Client: The target is a bacterial toxin: MNRFRLSPEAVQDITAIWTYIAQDNVSMARRVRLELLAVCRRLSQNPGIGHRREDLTDKPVRFFPVYSYLIIYNPDTEPLEIVRVLHGSQNIPRLLE

The starting nanobody, numbered sequentially like the target, is: EVQLLESGGGEVQPGGSLRLSCAASGFFLRLFDMSWYRQAPGKQREWVSTIEFDSKTKYAESVKGRFTISRDNAKNTLYLQMSSLRAEDTAVYYCAKAKDVGNDDYREEDYDYWGQGTLVTVKP

Modelled complex:
Amino acid sequence: MNRFRLSPEAVQDITAIWTYIAQDNVSMARRVRLELLAVCRRLSQNPGIGHRREDLTDKPVRFFPVYSYLIIYNPDTEPLEIVRVLHGSQNIPRLLE
Amino acid sequence: EVQLLESGGGEVQPGGSLRLSCAASGFFLRLFDMSWYRQAPGKQREWVSTIEFDSKTKYAESVKGRFTISRDNAKNTLYLQMSSLRAEDTAVYYCAKAKDVGNDDYREEDYDYWGQGTLVTVKP
């Protein structure tokens, strides 16, 4: 299992992250985007390495941290579905409804 | 609205070179695997080359050493530099966006958006 798919919302999330960082530091924006995608590939190879957060959601997703962001994905999908990529300070339960 | 717009096709003599472009809009092409396909008259569309999101490149055996896939993320544009062109390279060339990242077999069903194509003719 080596494939992942970005949901439309996850594509928007990653784009917003890049745009926000790039206002001040294009090199950092590029590094963060590359790392987020590299971790998505790693998760597709090993879907079980993230953690459930039942305190945040009852949806069948796991969480994996990258910098200040959380990659939120459904481990039981093929290709692996990346549901959202959110900053840890955001209202994650509301954004996952 | 995702769009892929190919350009750069034309007629060329054997041994000549062309550079194809595919302008992408509606998405950042760097987030996805992007591919070139081609279709000669009366033949099935065949995979030519892929550039993966991490910039790894792969080529069909028939074009290795002659074609180079690349991209310009600032212009959101995919390229195919073709050199040492042969008559068997005559085809309509298409760019395509993969649905998923990490495909190994490059089947047409793995792509959700295709351009309209650009014709390359290598004269006899």

Consultant: All structures and binding effects here are model predictions, not experimental findings.

Client: Is the nanobody's Arg30 to Met mutant predicted to bind less well than the starting design?

Consultant: No, better binding is predicted. This CDR1 arginine lies near the target's Arg33, so methionine probably relieves repulsion. It still packs against Arg33, and adds a backbone hydrogen bond to it and contact with target Trp18. Although nanobody Arg71 nears Arg33 and Asn103 loses its hydrogen bond to target Arg3, this mutant becomes the baseline.

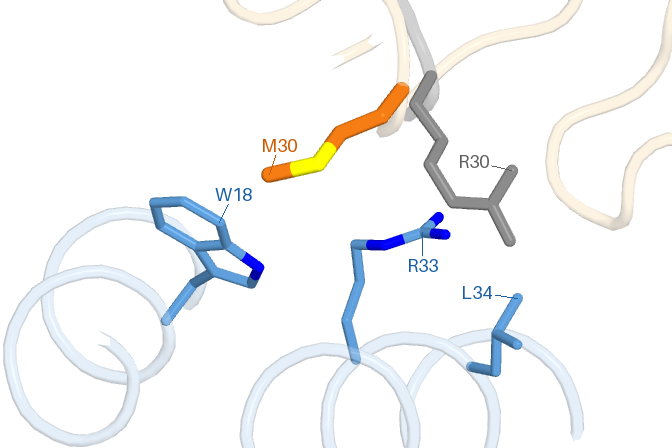
Arg30 to Met, with the old side chain gray, the new one orange, and target Trp18, Arg33 and Leu34 blue. Each close-up shows one of several predicted models, with close polar atoms joined by dashes; a bond that most other predictions lack is treated as absent in the text.

Client: Would Asp54 to Pro make a stronger or a weaker candidate?

Consultant: Much weaker, the predictions suggest. Asp54 in CDR2 forms a salt bridge with target Arg41, while the mutant has no reliable binding pose. Proline removes the charge and may also distort the loop.

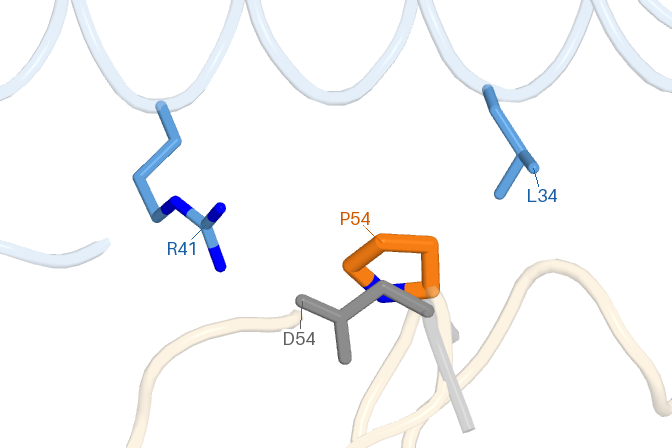
Asp54 to Pro, overlaid on the baseline pose, with target Leu34 and Arg41.

Client: Judge Gly102 to Phe: does predicted binding drop?

Consultant: Yes, it is predicted to drop steeply. This CDR3 glycine only grazes target Asn2 and Arg3, and the mutant cannot be placed with confidence. Perhaps the ring lacks room, or the loop needs glycine's flexibility.

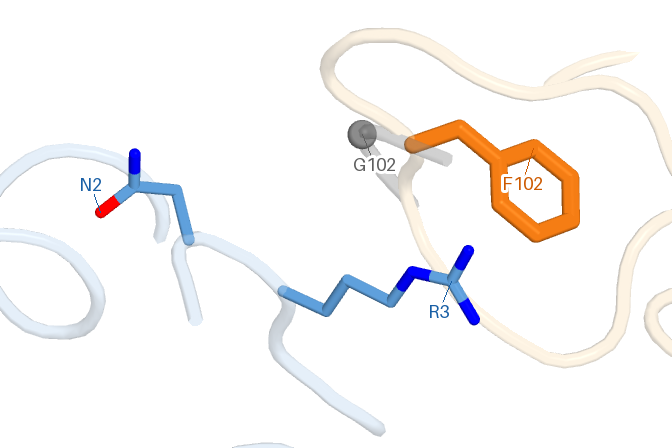
Gly102 to Phe beside target Asn2 and Arg3.

Client: What happens to binding if we go with Val101 to Asp?

Consultant: It is predicted to get far weaker, with no dependable pose. Val101 in CDR3 pairs backbone to backbone with the target's strand residue Phe4 and packs against it. A charge probably suits that nonpolar contact poorly.

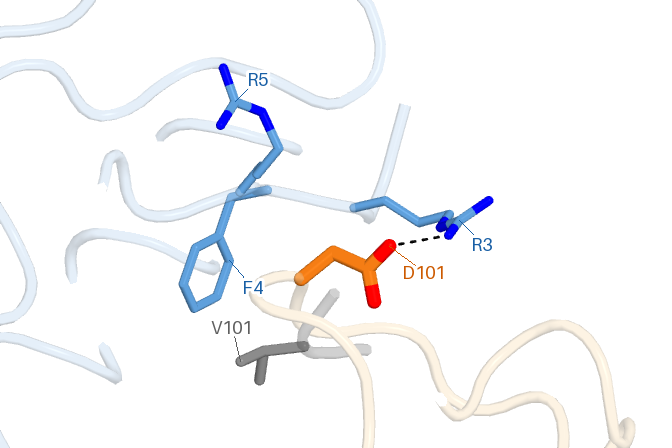
Val101 to Asp with target Arg3, Phe4 and Arg5.

Client: Is Asp54 to Tyr neutral as far as binding goes?

Consultant: No, it is modelled as very detrimental. Tyrosine is bulky and cannot reproduce the salt bridge to target Arg41, and no convincing complex emerges.

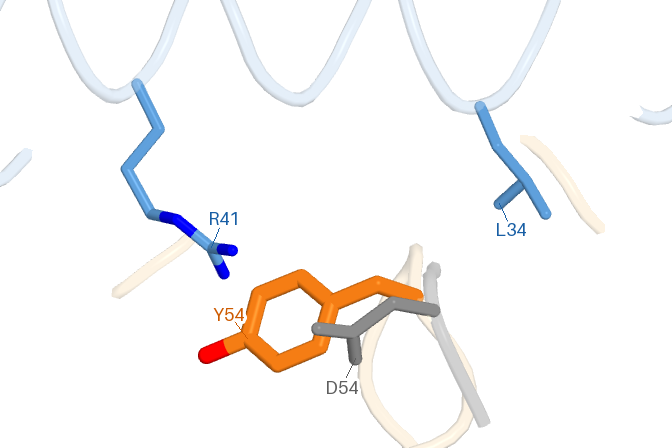
Asp54 to Tyr, overlaid on the baseline pose, with target Leu34 and Arg41.

Client: Would Asp54 to Gln be expected to bind less well than the baseline?

Consultant: Yes, far weaker binding is predicted, again without a trustworthy pose. Even a polar amide fails to stand in for aspartate. These very different replacements all lack its charge, which suggests that the pairing with target Arg41 matters.

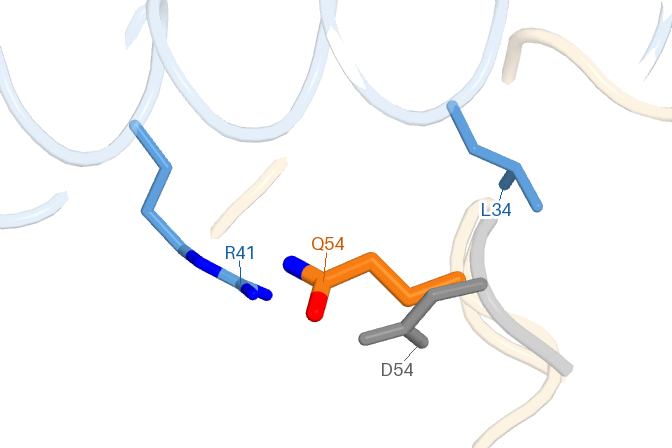
Asp54 to Gln, overlaid on the baseline pose, with target Leu34 and Arg41.

Client: Would Met30 to Gln be a stronger or a weaker candidate?

Consultant: Far weaker, it seems from the prediction, which leaves the pose uncertain. Glutamine has similar reach, but its polar tip probably substitutes poorly for methionine against target Trp18 and Arg33.

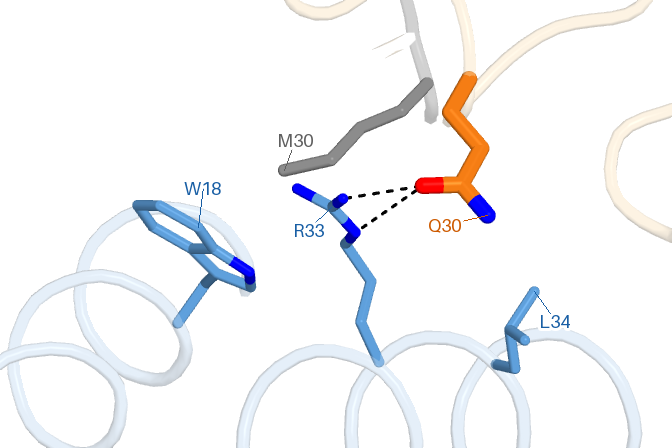
Met30 to Gln with target Trp18, Arg33 and Leu34.

Client: Judge Phe28 to Tyr: does modelled binding drop?

Consultant: No, computed binding holds steady. In CDR1, phenylalanine rests against target Thr15 and Trp18, whereas tyrosine keeps only Thr15. The ring's contact with Trp18 therefore looks dispensable. The baseline keeps Phe28.

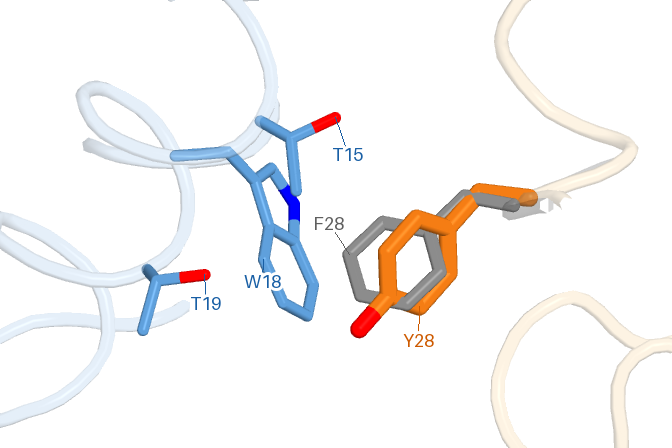
Phe28 to Tyr with target Thr15, Trp18 and Thr19.

Client: What happens if we go with Asp100 to Ile?

Consultant: Predicted binding gets weaker. Isoleucine preserves this CDR3 position's packing against target Arg3 and Pro79 but loses the salt bridges to Arg3 and Arg5. Nanobody Arg107 also comes near the like-charged Arg3. Packing alone apparently cannot replace the acid.

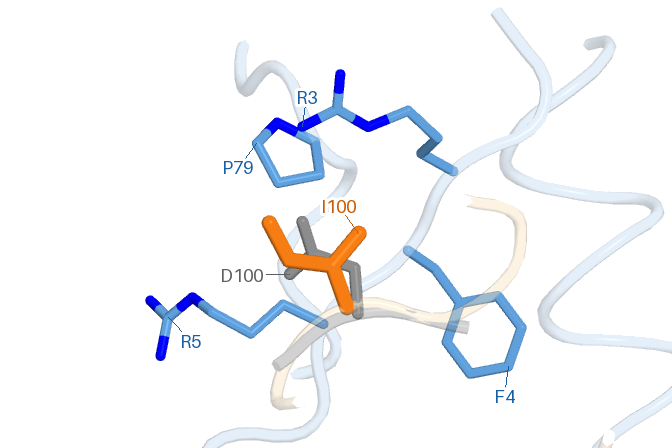
Asp100 to Ile with target Arg3, Phe4, Arg5 and Pro79.

Client: Is Phe32 to Ile a neutral replacement?

Consultant: No, it is predicted to be highly detrimental, leaving no credible pose. This CDR1 ring only brushes target Val11, so its contacts do not explain such a large loss. It may help shape the loop.

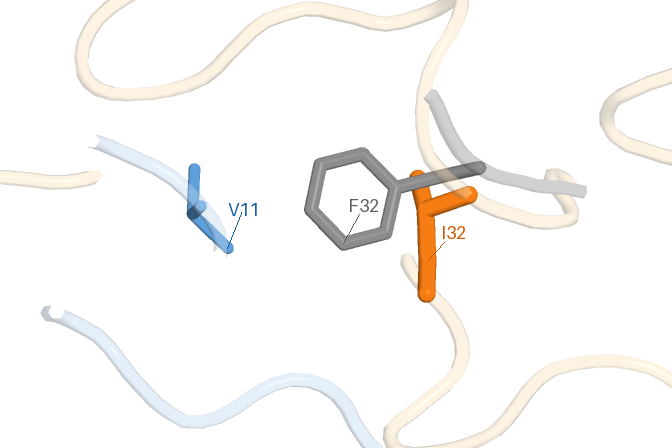
Phe32 to Ile beside target Val11.

Client: Is Phe28 to Pro predicted to bind less well than the baseline?

Consultant: No, much better binding is expected. Proline trades contact with target Thr15 and Trp18 for Val11, and nanobody Leu31 gains packing against target Leu6, Val11 and Ile14. The smaller, more rigid residue may let CDR1 settle into that hydrophobic patch. The baseline now carries Pro28 and Met30.

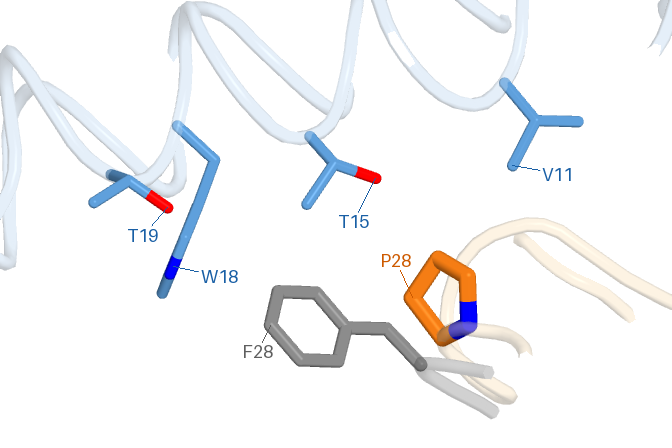
Phe28 to Pro with target Val11, Thr15, Trp18 and Thr19.

Client: Would Asp104 to Gln be a stronger or a weaker candidate?

Consultant: Neither; it is modelled as about equivalent. Asp104 in CDR3 hydrogen-bonds to target Asn2, while glutamine makes no lasting contact. That bond seems to contribute little, and the baseline stays.

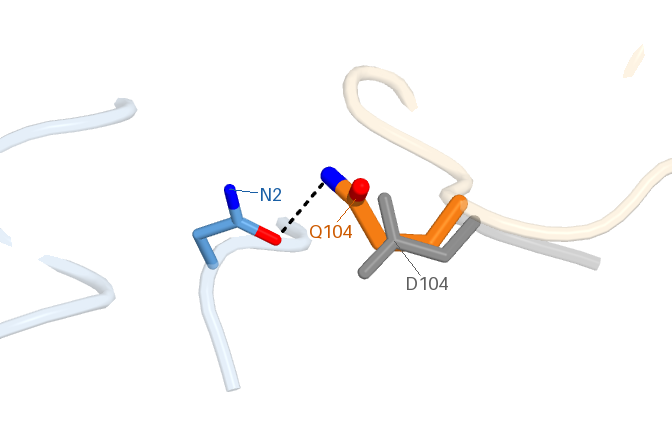
Asp104 to Gln beside target Asn2.

Client: Judge Pro28 to Asn: does computed binding drop?

Consultant: Yes, it is predicted to drop sharply. Asparagine hydrogen-bonds to target Thr15 instead of packing against Val11. Nanobody Leu31, Phe32 and Asp100 also lose their packing against target Ile14, Val11 and Arg5, respectively. The new bond apparently cannot offset the looser fit.

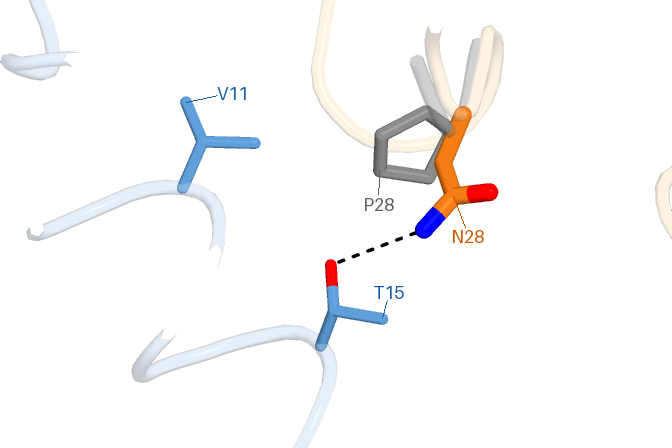
Pro28 to Asn with target Val11 and Thr15.

Client: What happens if we go with Leu31 to Tyr?

Consultant: Computed binding gets much weaker. Tyrosine retains target Leu6, Val11, Ile14 and Arg33 and adds hydrogen bonds to Thr15, but loses Leu37. Its bulk may displace its CDR1 neighbors: Met30 loses target Trp18 and the backbone bond to Arg33, and Phe32 leaves target Val11.

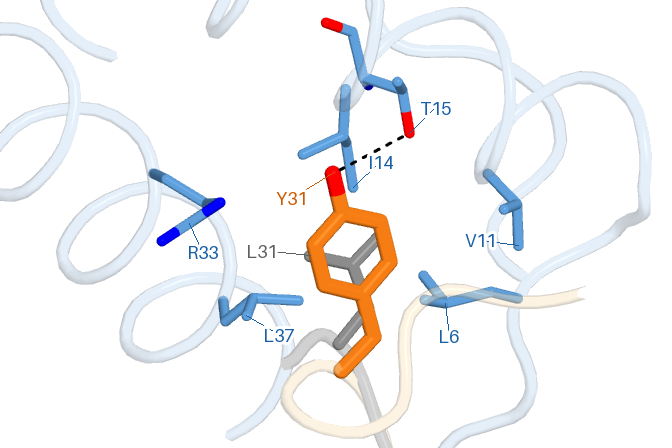
Leu31 to Tyr with target Leu6, Val11, Ile14, Thr15, Arg33 and Leu37.

Client: Is Phe32 to Asn neutral for binding?

Consultant: No, it is expected to be strongly detrimental. In this baseline Phe32 packs against target Val11. Asparagine has no stable target contact, and nanobody Asp100 loses packing against target Arg5. Since isoleucine also fares badly, the ring itself may matter.

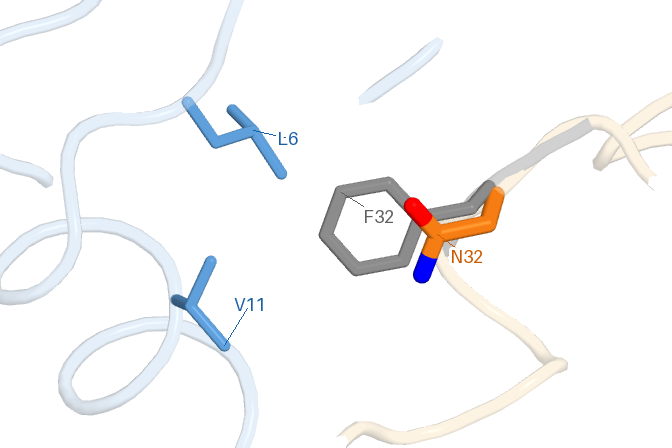
Phe32 to Asn with target Leu6 and Val11.

Client: Would Ser55 to Asp be expected to bind less well than the baseline?

Consultant: No, better binding is predicted. This CDR2 serine has no steady target partner, whereas aspartate forms salt bridges with the target's own Arg30 and Arg33. These seem to outweigh the lost packing of nanobody Asp100 against target Arg5. Asp55 joins the baseline.

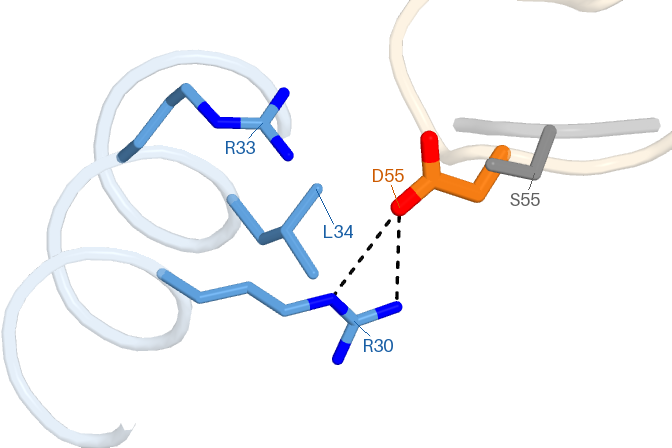
Ser55 to Asp with target Arg30, Arg33 and Leu34.

Client: Would the nanobody's Met30 to Asp be a stronger or a weaker candidate?

Consultant: Weaker, by the prediction. Aspartate packs against target Arg33 and forms a salt bridge with it, but loses the backbone bond and target Trp18. Nanobody Asp55 and Phe53 also lose their bonds to Arg33, so the acids may compete for one partner. Added packing elsewhere, including against target Leu37 and Ala38, apparently does not compensate.

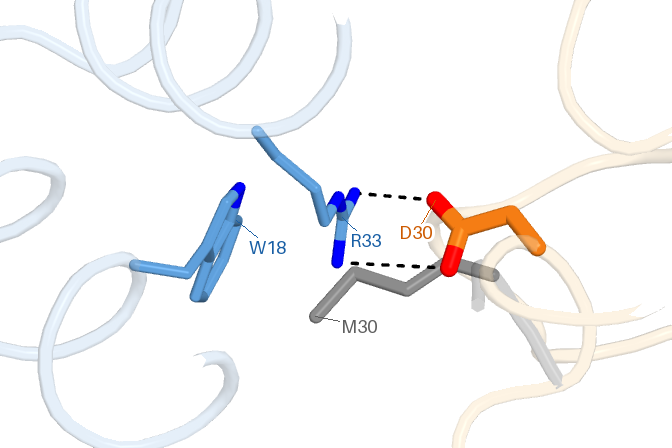
Met30 to Asp with target Trp18 and Arg33.

Client: Which design comes out best overall?

Consultant: The one combining Phe28 to Pro, Arg30 to Met and Ser55 to Asp. It has a confidently modelled interface and is predicted to bind far better than the start: EVQLLESGGGEVQPGGSLRLSCAASGFPLMLFDMSWYRQAPGKQREWVSTIEFDDKTKYAESVKGRFTISRDNAKNTLYLQMSSLRAEDTAVYYCAKAKDVGNDDYREEDYDYWGQGTLVTVKP

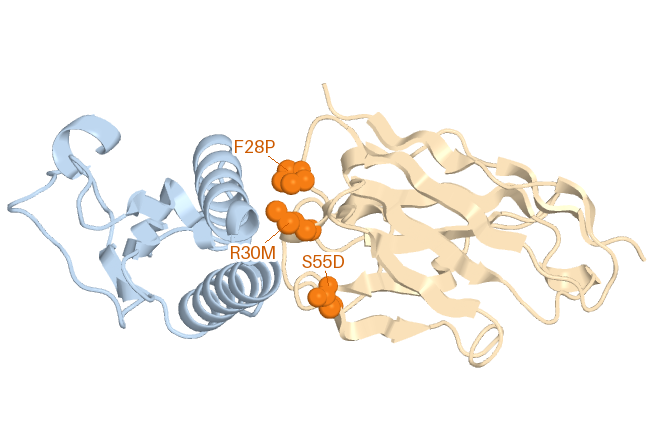
The final complex, with the target pale blue, the nanobody pale orange and the replaced side chains as orange spheres.

Client: What does this target want from a binder?

Consultant: The predictions favor a snug, nonpolar CDR1. Pro28, Leu31 and aromatic Phe32 gather around target Val11, with Leu31 also reaching Leu6 and Ile14, while Met30 spans target Trp18 and Arg33. In the other loops, Val101 lies along target Phe4, and Phe53, whose importance is untested, covers target Leu37 and Arg41.

They also favor acids facing the target's arginines: Asp55 for Arg30 and Arg33, and Asp100 for Arg3 and Arg5. Asp54 looks worth keeping, although its earlier bridge to target Arg41 is not among the final contacts.

They disfavor removing the acids at nanobody positions 54 and 100, putting large rings at 31 or 102, giving up the ring at 32, and trading nonpolar packing for an amide or acid at 28, 30 or 101. Here, a new hydrogen bond or salt bridge tends not to pay when it unsettles the CDR1 packing.